User: What surface does this nanobody cover on its target, a cytochrome c5 family protein?

Target: MTRDAIEKRIEPLGQHYVAGENGDQQQAASGDPRSGQAVYDQFCAACHTSGVMGAPKLNNESDWEPRLAQGMETVLRHAVEGYNAMPPKGTCSDCSEDEIQAAIDYMIEDI

Starting nanobody: QVQLVESGGGLVQAGGTLKLSCAASGSVTFGSRAAWYRQAPGKQRELVASIYGKKYTEYADSVKGRFTISKDNAENTLYLRMNSLKPEDTAVYYCKADIRIGPRDYDYWGQGTQVTVSS

Backbone model:
């Protein structure tokens, strides 16, 4: 019961201080972040290599220019939240925003 | 140990021009993102300019048309050319850049260079 009261009081906060303080917050401590290429290869390539359903293609300037013209903050938000046919985070539910940004960086590196 | 080293700051009169440089120490390669930030005393650090990939740039509204960010691919050096400087541009200017180490890019901050614009 004690835990219920504590959990209620603190939940909006981050739930509470999860044990491990968070070991769960410590998802960050579970290892180094994935590289942009690793995230791309596993989760983004199915759509972004060939431009499926309007996805801007890897290193394709004409595809990326109109998206980048909206600003990088917008590009990142659309990738994280989902946009048109792109699912949130390209279906990488455990990717951090930094990892999603790294994948975007990989896709535009040469343009 | 990788360090970003800013240079080119100093005291300049209003209306003047400065060119800031940011170079990485050691044998490293810049990744695709780099930016300049600034922080005036008592204020939050703010983004001034960003460059992505080879040529895509973004600027804070307060500096558009006066400042230009660029990157020298051969020298792995980031620049900020600041024209028409105003007293409100007085701040410590920081570069922030991705540095490629092995298969990954990591963000590094420089230590800052002071820019002071007098009237």
């Amino acid at each position: 019961m004690t835990r219920d009261a504590i959990e209620k009081r603190i939940e909006p906060l981050g739930q509470h201080y999860v044990a491990g303080e968070n070991g769960d917050q410590q998802q960050a401590a579970s290892g180094d972040p994935r590289s942009g290429q690793a995230v791309y290869d596993q989760f983004c390539a199915a759509c972004h290599t060939s431009g499926v359903m309007g996805a801007p293609k890897l290193n394709n300037e004409s595809d990326w220019e109109p998206r980048l013209a909206q600003g990088m903050e917008t590009v990142l938000r659309h990738a994280v939240e989902g946009y048109n046919a792109m699912p949130p985070k390209g279906t990488c539910s455990d990717c951090s925003e930094d990892e999603i940004q790294a994948a975007i960086d990989y896709m535009i590196e040469d343009i | 140990q990788v360090q970003l080293v800013e240079s080119g700051g100093g005291l300049v009169q209003a209306g003047g021009t400065l060119k800031l440089s940011c170079a990485a120490s050691g044998s490293v390669t810049f990744g695709s993102r780099a930016a300049w930030y600034r922080q005036a005393p008592g204020k939050q650090r703010e983004l001034v300019a960003s460059i992505y990939g080879k040529k895509y740039t973004e600027y804070a509204d307060s500096v558009k048309g006066r400042f230009t960010i660029s990157k020298d691919n051969a020298e792995n050096t980031l620049y900020l050319r600041m024209n028409s400087l105003k007293p409100e541009d007085t701040a410590v200017y920081y570069c922030k850049a991705d540095i490629r180490i092995g298969p990954r890019d990591y963000d590094y901050w420089g230590q800052g260079t002071q820019v002071t614009v007098s009237s």

Reply: It covers a mostly helical patch where acidic side chains lie beside hydrophobic ones. All structures and outcomes here are computed, not measured. Numbering runs sequentially along each chain, without an antibody scheme.

User: Do alanine in place of Gly31, arginine in place of Lys54 and leucine in place of Asp98 make the nanobody's association less stable?

Reply: No, predicted stability is about the same, so the parent sequence, the best so far, stays. Binder Ala31 makes no lasting contact, Arg54 adds a hydrogen bond to target Asp110's backbone, and Leu98 meets target Asp105. However, the binder shifts and its Arg104 loses a salt bridge to target Asp32, perhaps cancelling any gain.

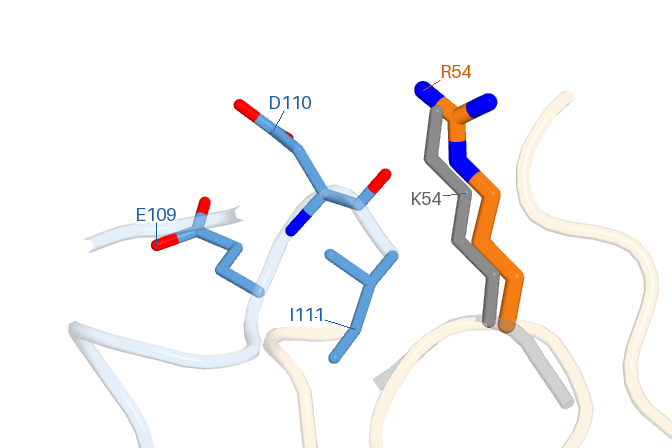
Arginine (orange) in place of Lys54 (gray, overlaid), near target Asp110 and Ile111 (blue). Only one of the repeated predictions is pictured each time, with dashes for its possible hydrogen bonds; the discussion ignores those that don't recur across predictions.

User: Assume tyrosine in place of Arg33 and leucine in place of Tyr52. Is binding predicted to drop?

Reply: Yes, it is predicted to drop. Binder Arg33 normally forms a salt bridge with target Asp105, while Tyr52 rests on target Met72. Either loss could matter, but this design cannot be placed reliably.

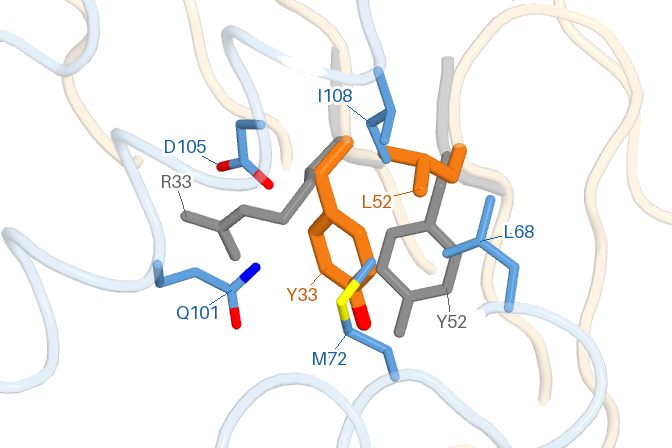
Tyrosine in place of Arg33 and leucine in place of Tyr52, overlaid on the parent pose near target Met72 and Asp105.

User: Are alanine in place of Ser32, isoleucine in place of Glu58 and leucine in place of Asp98 favourable or unfavourable?

Reply: Favourable, by prediction, and this becomes the parent sequence. Binder Ala32 adds contact with target Ile108, and Ile58 trades target Gly71 and Met72 for Leu68. Leu98 lies against target Asp105, plausibly relieving repulsion between acids. The substitutions share the credit.

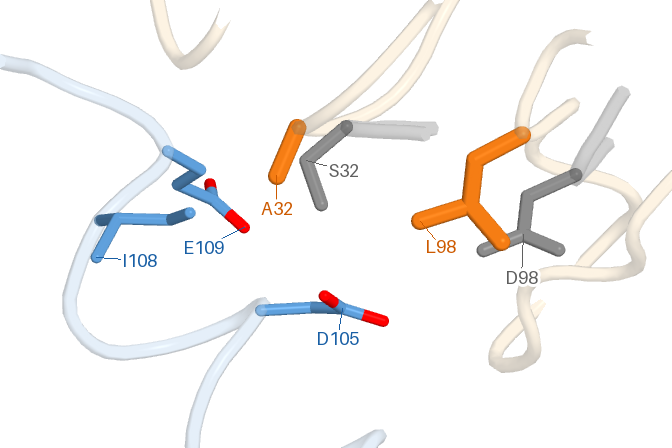
Alanine in place of Ser32 and leucine in place of Asp98, near target Asp105 and Ile108.

User: Should I expect alanine in place of Gly31 and phenylalanine in place of Tyr56 to boost binding?

Reply: Yes, a boost is predicted, and both join the parent sequence. The binder moves, its ring at 56 keeping target Glu65, Leu68 and Ile111 and adding Glu61, while its Ile58 reaches target Ala69. Ala31 makes no lasting contact but might influence loop shape.

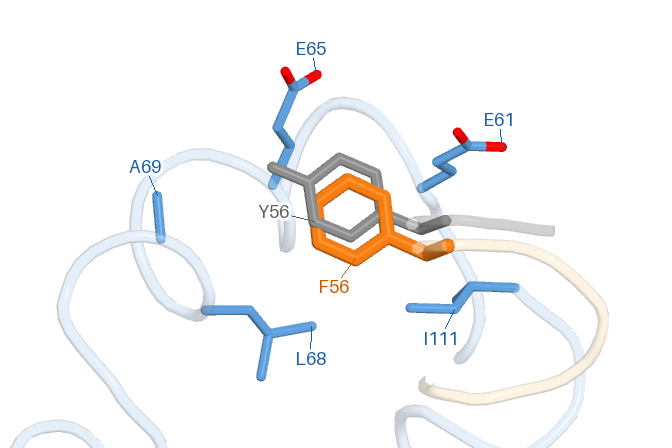
Phenylalanine in place of Tyr56, near target Glu61, Glu65 and Leu68.

User: Do glutamate in place of Ile58, aspartate in place of Leu98 and aspartate in place of Arg100 destabilise association?

Reply: Yes, predicted association is far less stable, with no dependable pose. Binder Arg100's salt bridge to target Glu109 is removed, and this acidic surface probably repels the added acids.

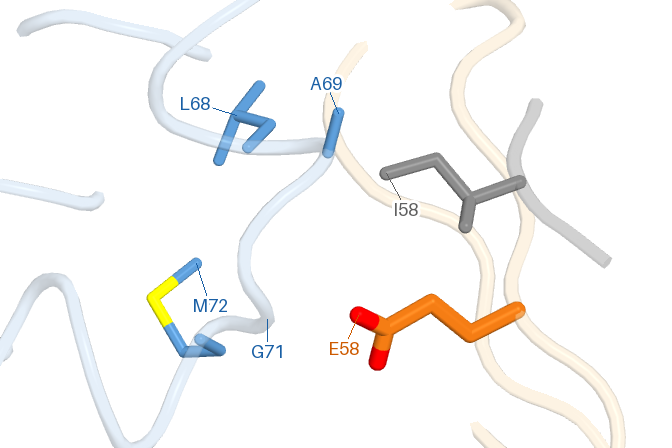
Glutamate in place of Ile58, near target Leu68 and Ala69.

User: Assume lysine in place of Arg33 and histidine in place of Gly53. Does binding drop?

Reply: Yes, predicted binding drops sharply, and placement is uncertain. Binder Gly53 just grazes target Ile108, Glu109 and Ile111, so histidine may not fit. Lysine keeps the charge but may reach target Asp105 less well.

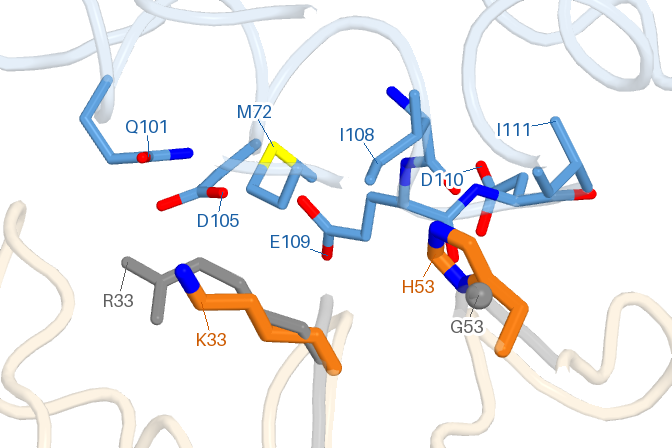
Lysine in place of Arg33 and histidine in place of Gly53, overlaid on the parent pose near target Asp105 and Glu109.

User: State whether tyrosine in place of Arg33 and proline in place of Tyr52 are favourable.

Reply: Strongly unfavourable, as modelled. In a shifted pose, binder Tyr33 meets target Met72, and the salt bridge to target Asp105 is gone. Pro52 keeps target Leu68, Ile108 and Ile111 but loses Met72. New framework contacts apparently cannot compensate.

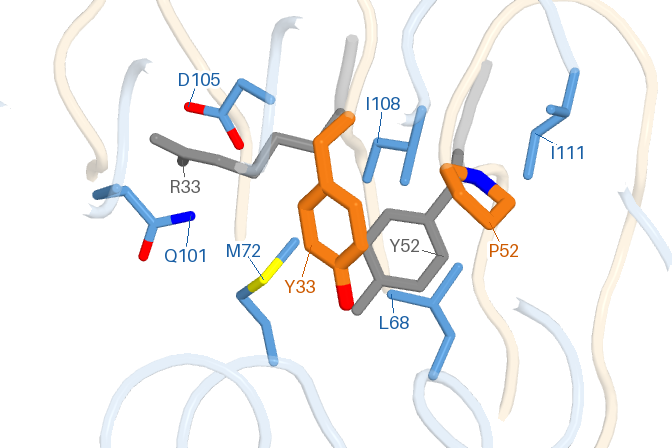
Tyrosine in place of Arg33 and proline in place of Tyr52, near target Met72 and Asp105.

User: Should I expect a boost from arginine in place of Lys54 and glutamate in place of Ile58?

Reply: No, expect a decline. The binder shifts, and Arg54 touches target Ile111 without lysine's backbone hydrogen bond. Glu58 still meets target Ala69, probably a poor partner for a charge.

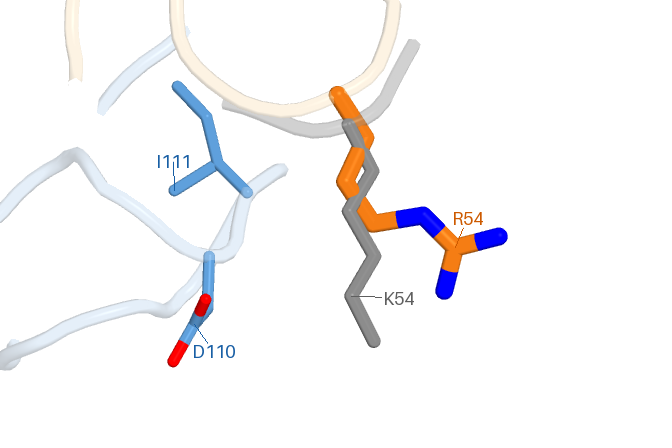
Arginine in place of Lys54, near target Asp110 and Ile111.

User: Do glycine in place of Arg33, leucine in place of Phe56 and asparagine in place of Arg104 make association less stable?

Reply: Yes, far less stable in the prediction, and no trustworthy pose emerges. The lost arginines bond to target Asp105 and the backbone of target Pro33, and the lost ring covers target Leu68. Their separate costs are unclear.

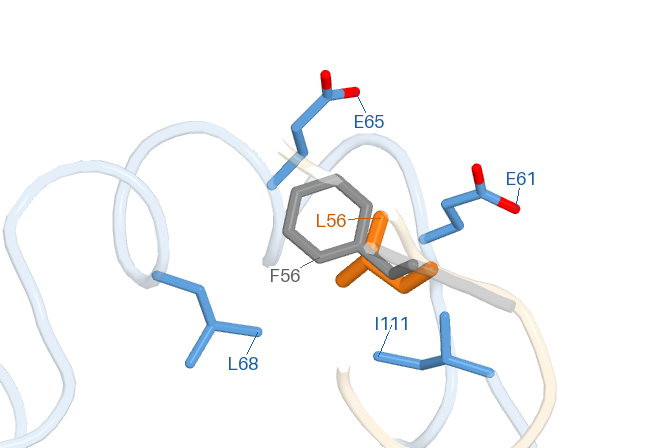
Leucine in place of Phe56, near target Glu65 and Leu68.

User: Assume threonine in place of Arg33 and glycine in place of Arg100. Does binding fall?

Reply: Yes, a steep fall is predicted. The pose is unresolved, plausibly because neither replacement can form the salt bridges to target Asp105 and Glu109.

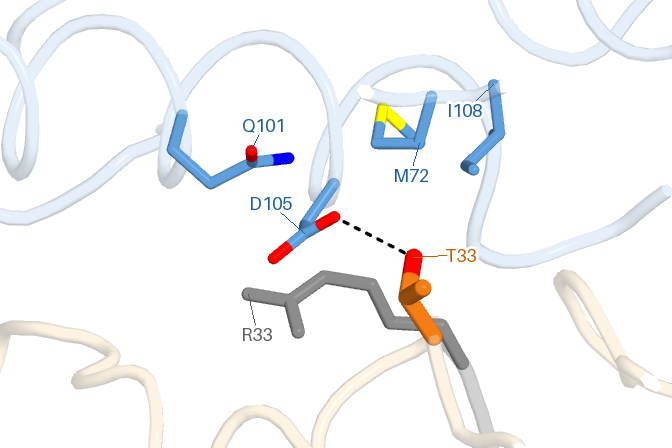
Threonine in place of Arg33, near target Gln101 and Asp105.

User: Are serine in place of Tyr52 and lysine in place of Arg100 favourable or unfavourable?

Reply: Very unfavourable, by computation. The binder shifts, and lysine still pairs with target Glu109. Serine only brushes target Leu68, Met72 and Ile108, which tyrosine covers, suggesting a cost in hydrophobic packing.

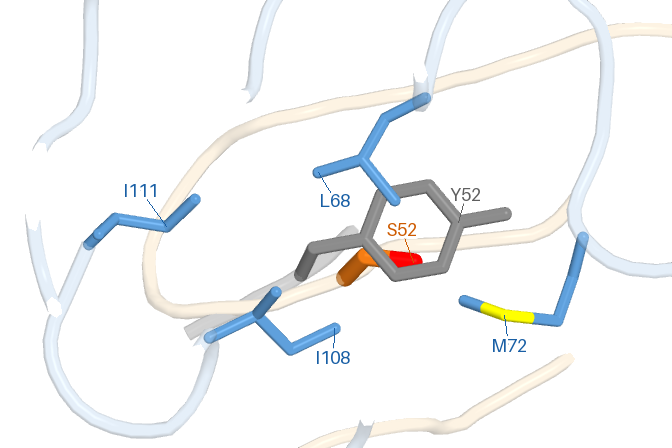
Serine in place of Tyr52, near target Leu68, Met72 and Ile108.

User: Should valine in place of Gly53 and valine in place of Ile58 boost binding?

Reply: No, expect a decline. Val53 gains a backbone hydrogen bond with target Ile111, and Val58 adds target Leu68. But the binder moves, parting its Ala32, Arg33 and Tyr52 from target Asp105, Gln101 and Met72 respectively, which may outweigh those gains.

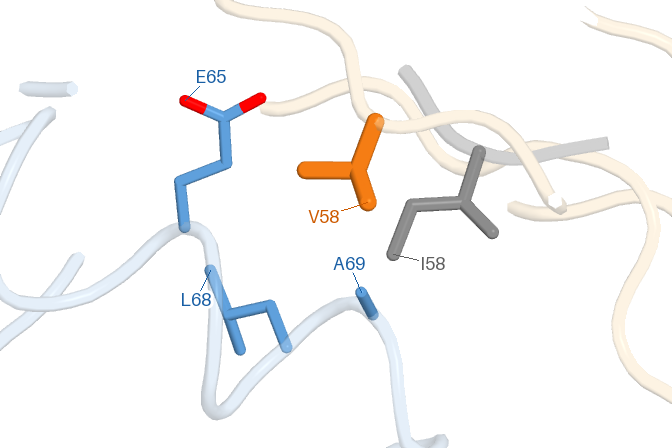
Valine in place of Ile58, near target Leu68 and Ala69.

User: Do isoleucine in place of Arg33 and glutamine in place of Leu98 destabilise association?

Reply: Yes, modelled stability falls greatly. Ile33 swaps the salt bridge for contact with target Met72 and Ile108. Gln98 hydrogen-bonds to target Asp105, but a shift brings the binder's own Asp105 near that acid, probably adding repulsion.

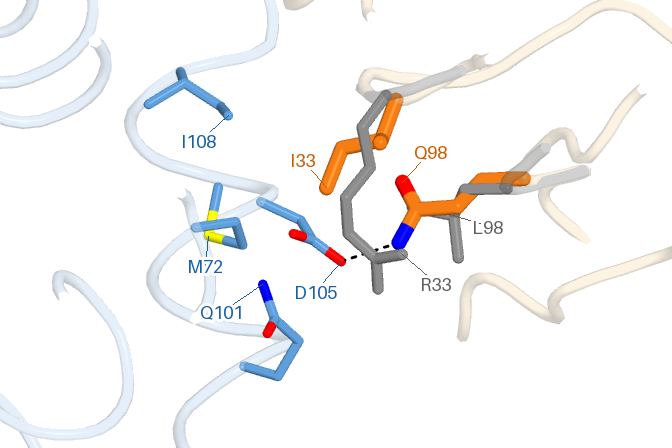
Isoleucine in place of Arg33 and glutamine in place of Leu98, near target Met72 and Asp105.

User: Assume phenylalanine in place of Leu98 and lysine in place of Arg100. Is a drop predicted?

Reply: Yes, a large drop is predicted. The pose changes, yet Phe98 still touches target Asp105 and Lys100 still pairs with target Glu109. The contacts do not explain this result.

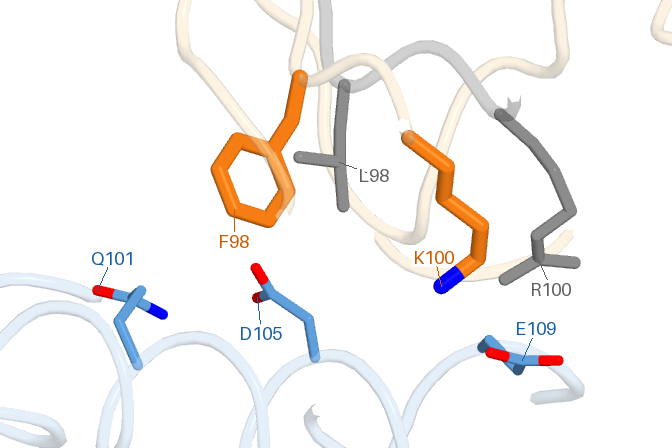
Phenylalanine in place of Leu98 and lysine in place of Arg100, near target Asp105 and Glu109.

User: State whether leucine in place of Phe56 and serine in place of Gly102 are favourable.

Reply: Favourable, as predicted, and both enter the parent sequence. Leu56 keeps target Glu61, Glu65 and Ile111 but loses Leu68, and Ser102 makes no lasting contact, so the gain is unexplained. It does suggest that the earlier design with Leu56 suffers from its missing arginines.

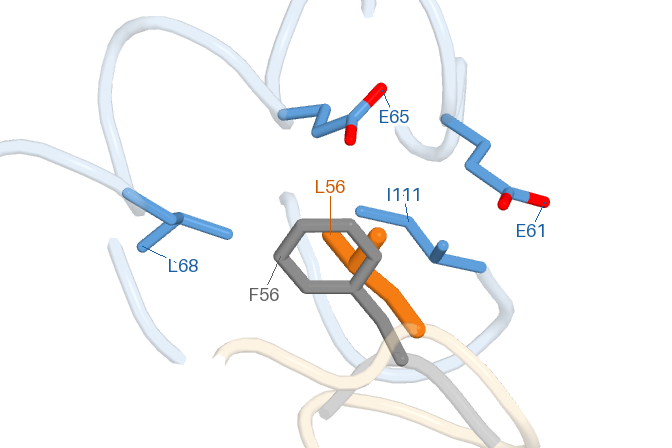
Leucine in place of Phe56, near target Glu61, Glu65 and Ile111.

User: Should I expect a boost from aspartate in place of Gly53, leucine in place of Lys55 and serine in place of Ile58?

Reply: No, expect a severe decline, with no reliable pose. Aspartate would sit near target Glu109, leucine removes a positive charge near target Glu61, and serine probably weakens packing against target Ala69.

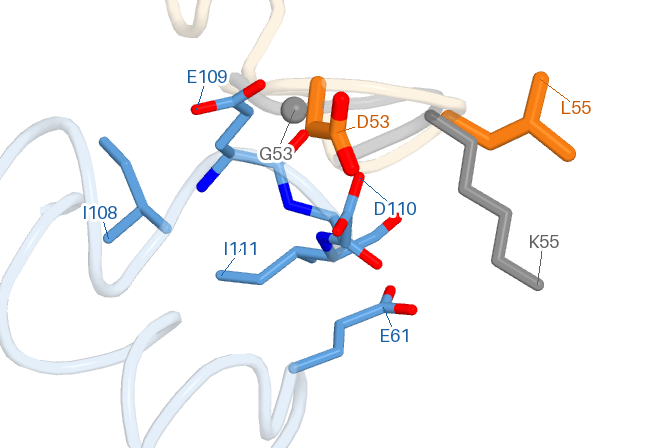
Aspartate in place of Gly53 and leucine in place of Lys55, overlaid on the parent pose near target Glu61 and Glu109.

User: Do arginine in place of Tyr52 and serine in place of Arg104 make association less stable?

Reply: Yes, predicted association is much less stable, and its geometry uncertain. Arg52 would bring charge to hydrophobic target Leu68, Met72 and Ile108, while Ser104 may fall short of target Pro33.

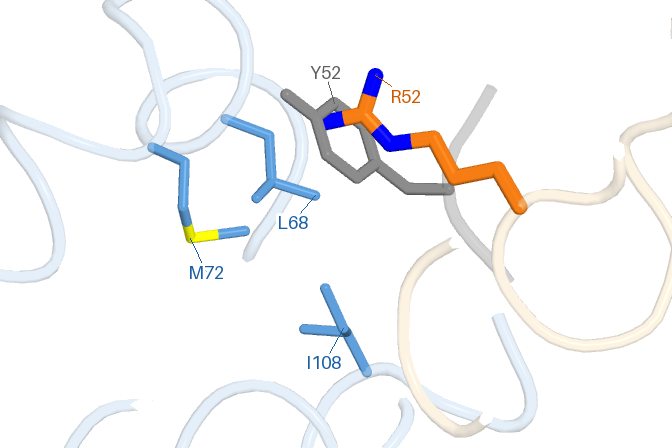
Arginine in place of Tyr52, near target Leu68, Met72 and Ile108.

User: Assume proline in place of Ala32, glutamate in place of Gly53 and aspartate in place of Leu56. Does binding drop?

Reply: Yes, computed binding drops heavily, without a settled pose. The new acids would face target Glu109, Glu61 and Glu65, and proline may distort the binder loop lying against target Ile108.

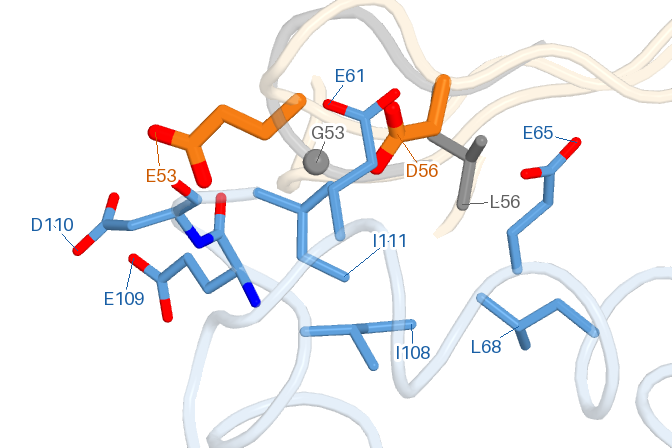
Glutamate in place of Gly53 and aspartate in place of Leu56, overlaid on the parent pose near target Glu65 and Glu109.

User: Which design is best overall, and what does this target want?

Reply: The best carries Ala31, Ala32, Leu56, Ile58, Leu98 and Ser102. It has a confidently modelled interface and is predicted to bind far better than the start.

Final design: QVQLVESGGGLVQAGGTLKLSCAASGSVTFAARAAWYRQAPGKQRELVASIYGKKLTIYADSVKGRFTISKDNAENTLYLRMNSLKPEDTAVYYCKALIRISPRDYDYWGQGTQVTVSS

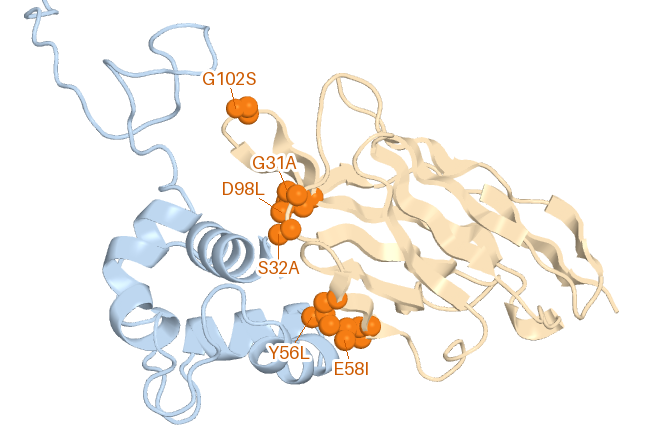
The final complex, with the target pale blue, the binder pale orange and changed side chains as orange spheres.

The predictions favour arginines at binder positions 33 and 100, pairing with target Asp105 and Glu109, and aromatic Tyr52 over target Leu68, Met72 and Ile108. Around these they favour small Ala32, nonpolar side chains at binder positions 56, 58 and 98, and Lys54's backbone hydrogen bond to target Ile111.

They disfavour added acids facing this surface and anything larger than glycine at binder position 53. Even designs with lysine for either key arginine fare poorly. Since substitutions always come in groups, each preference remains an inference.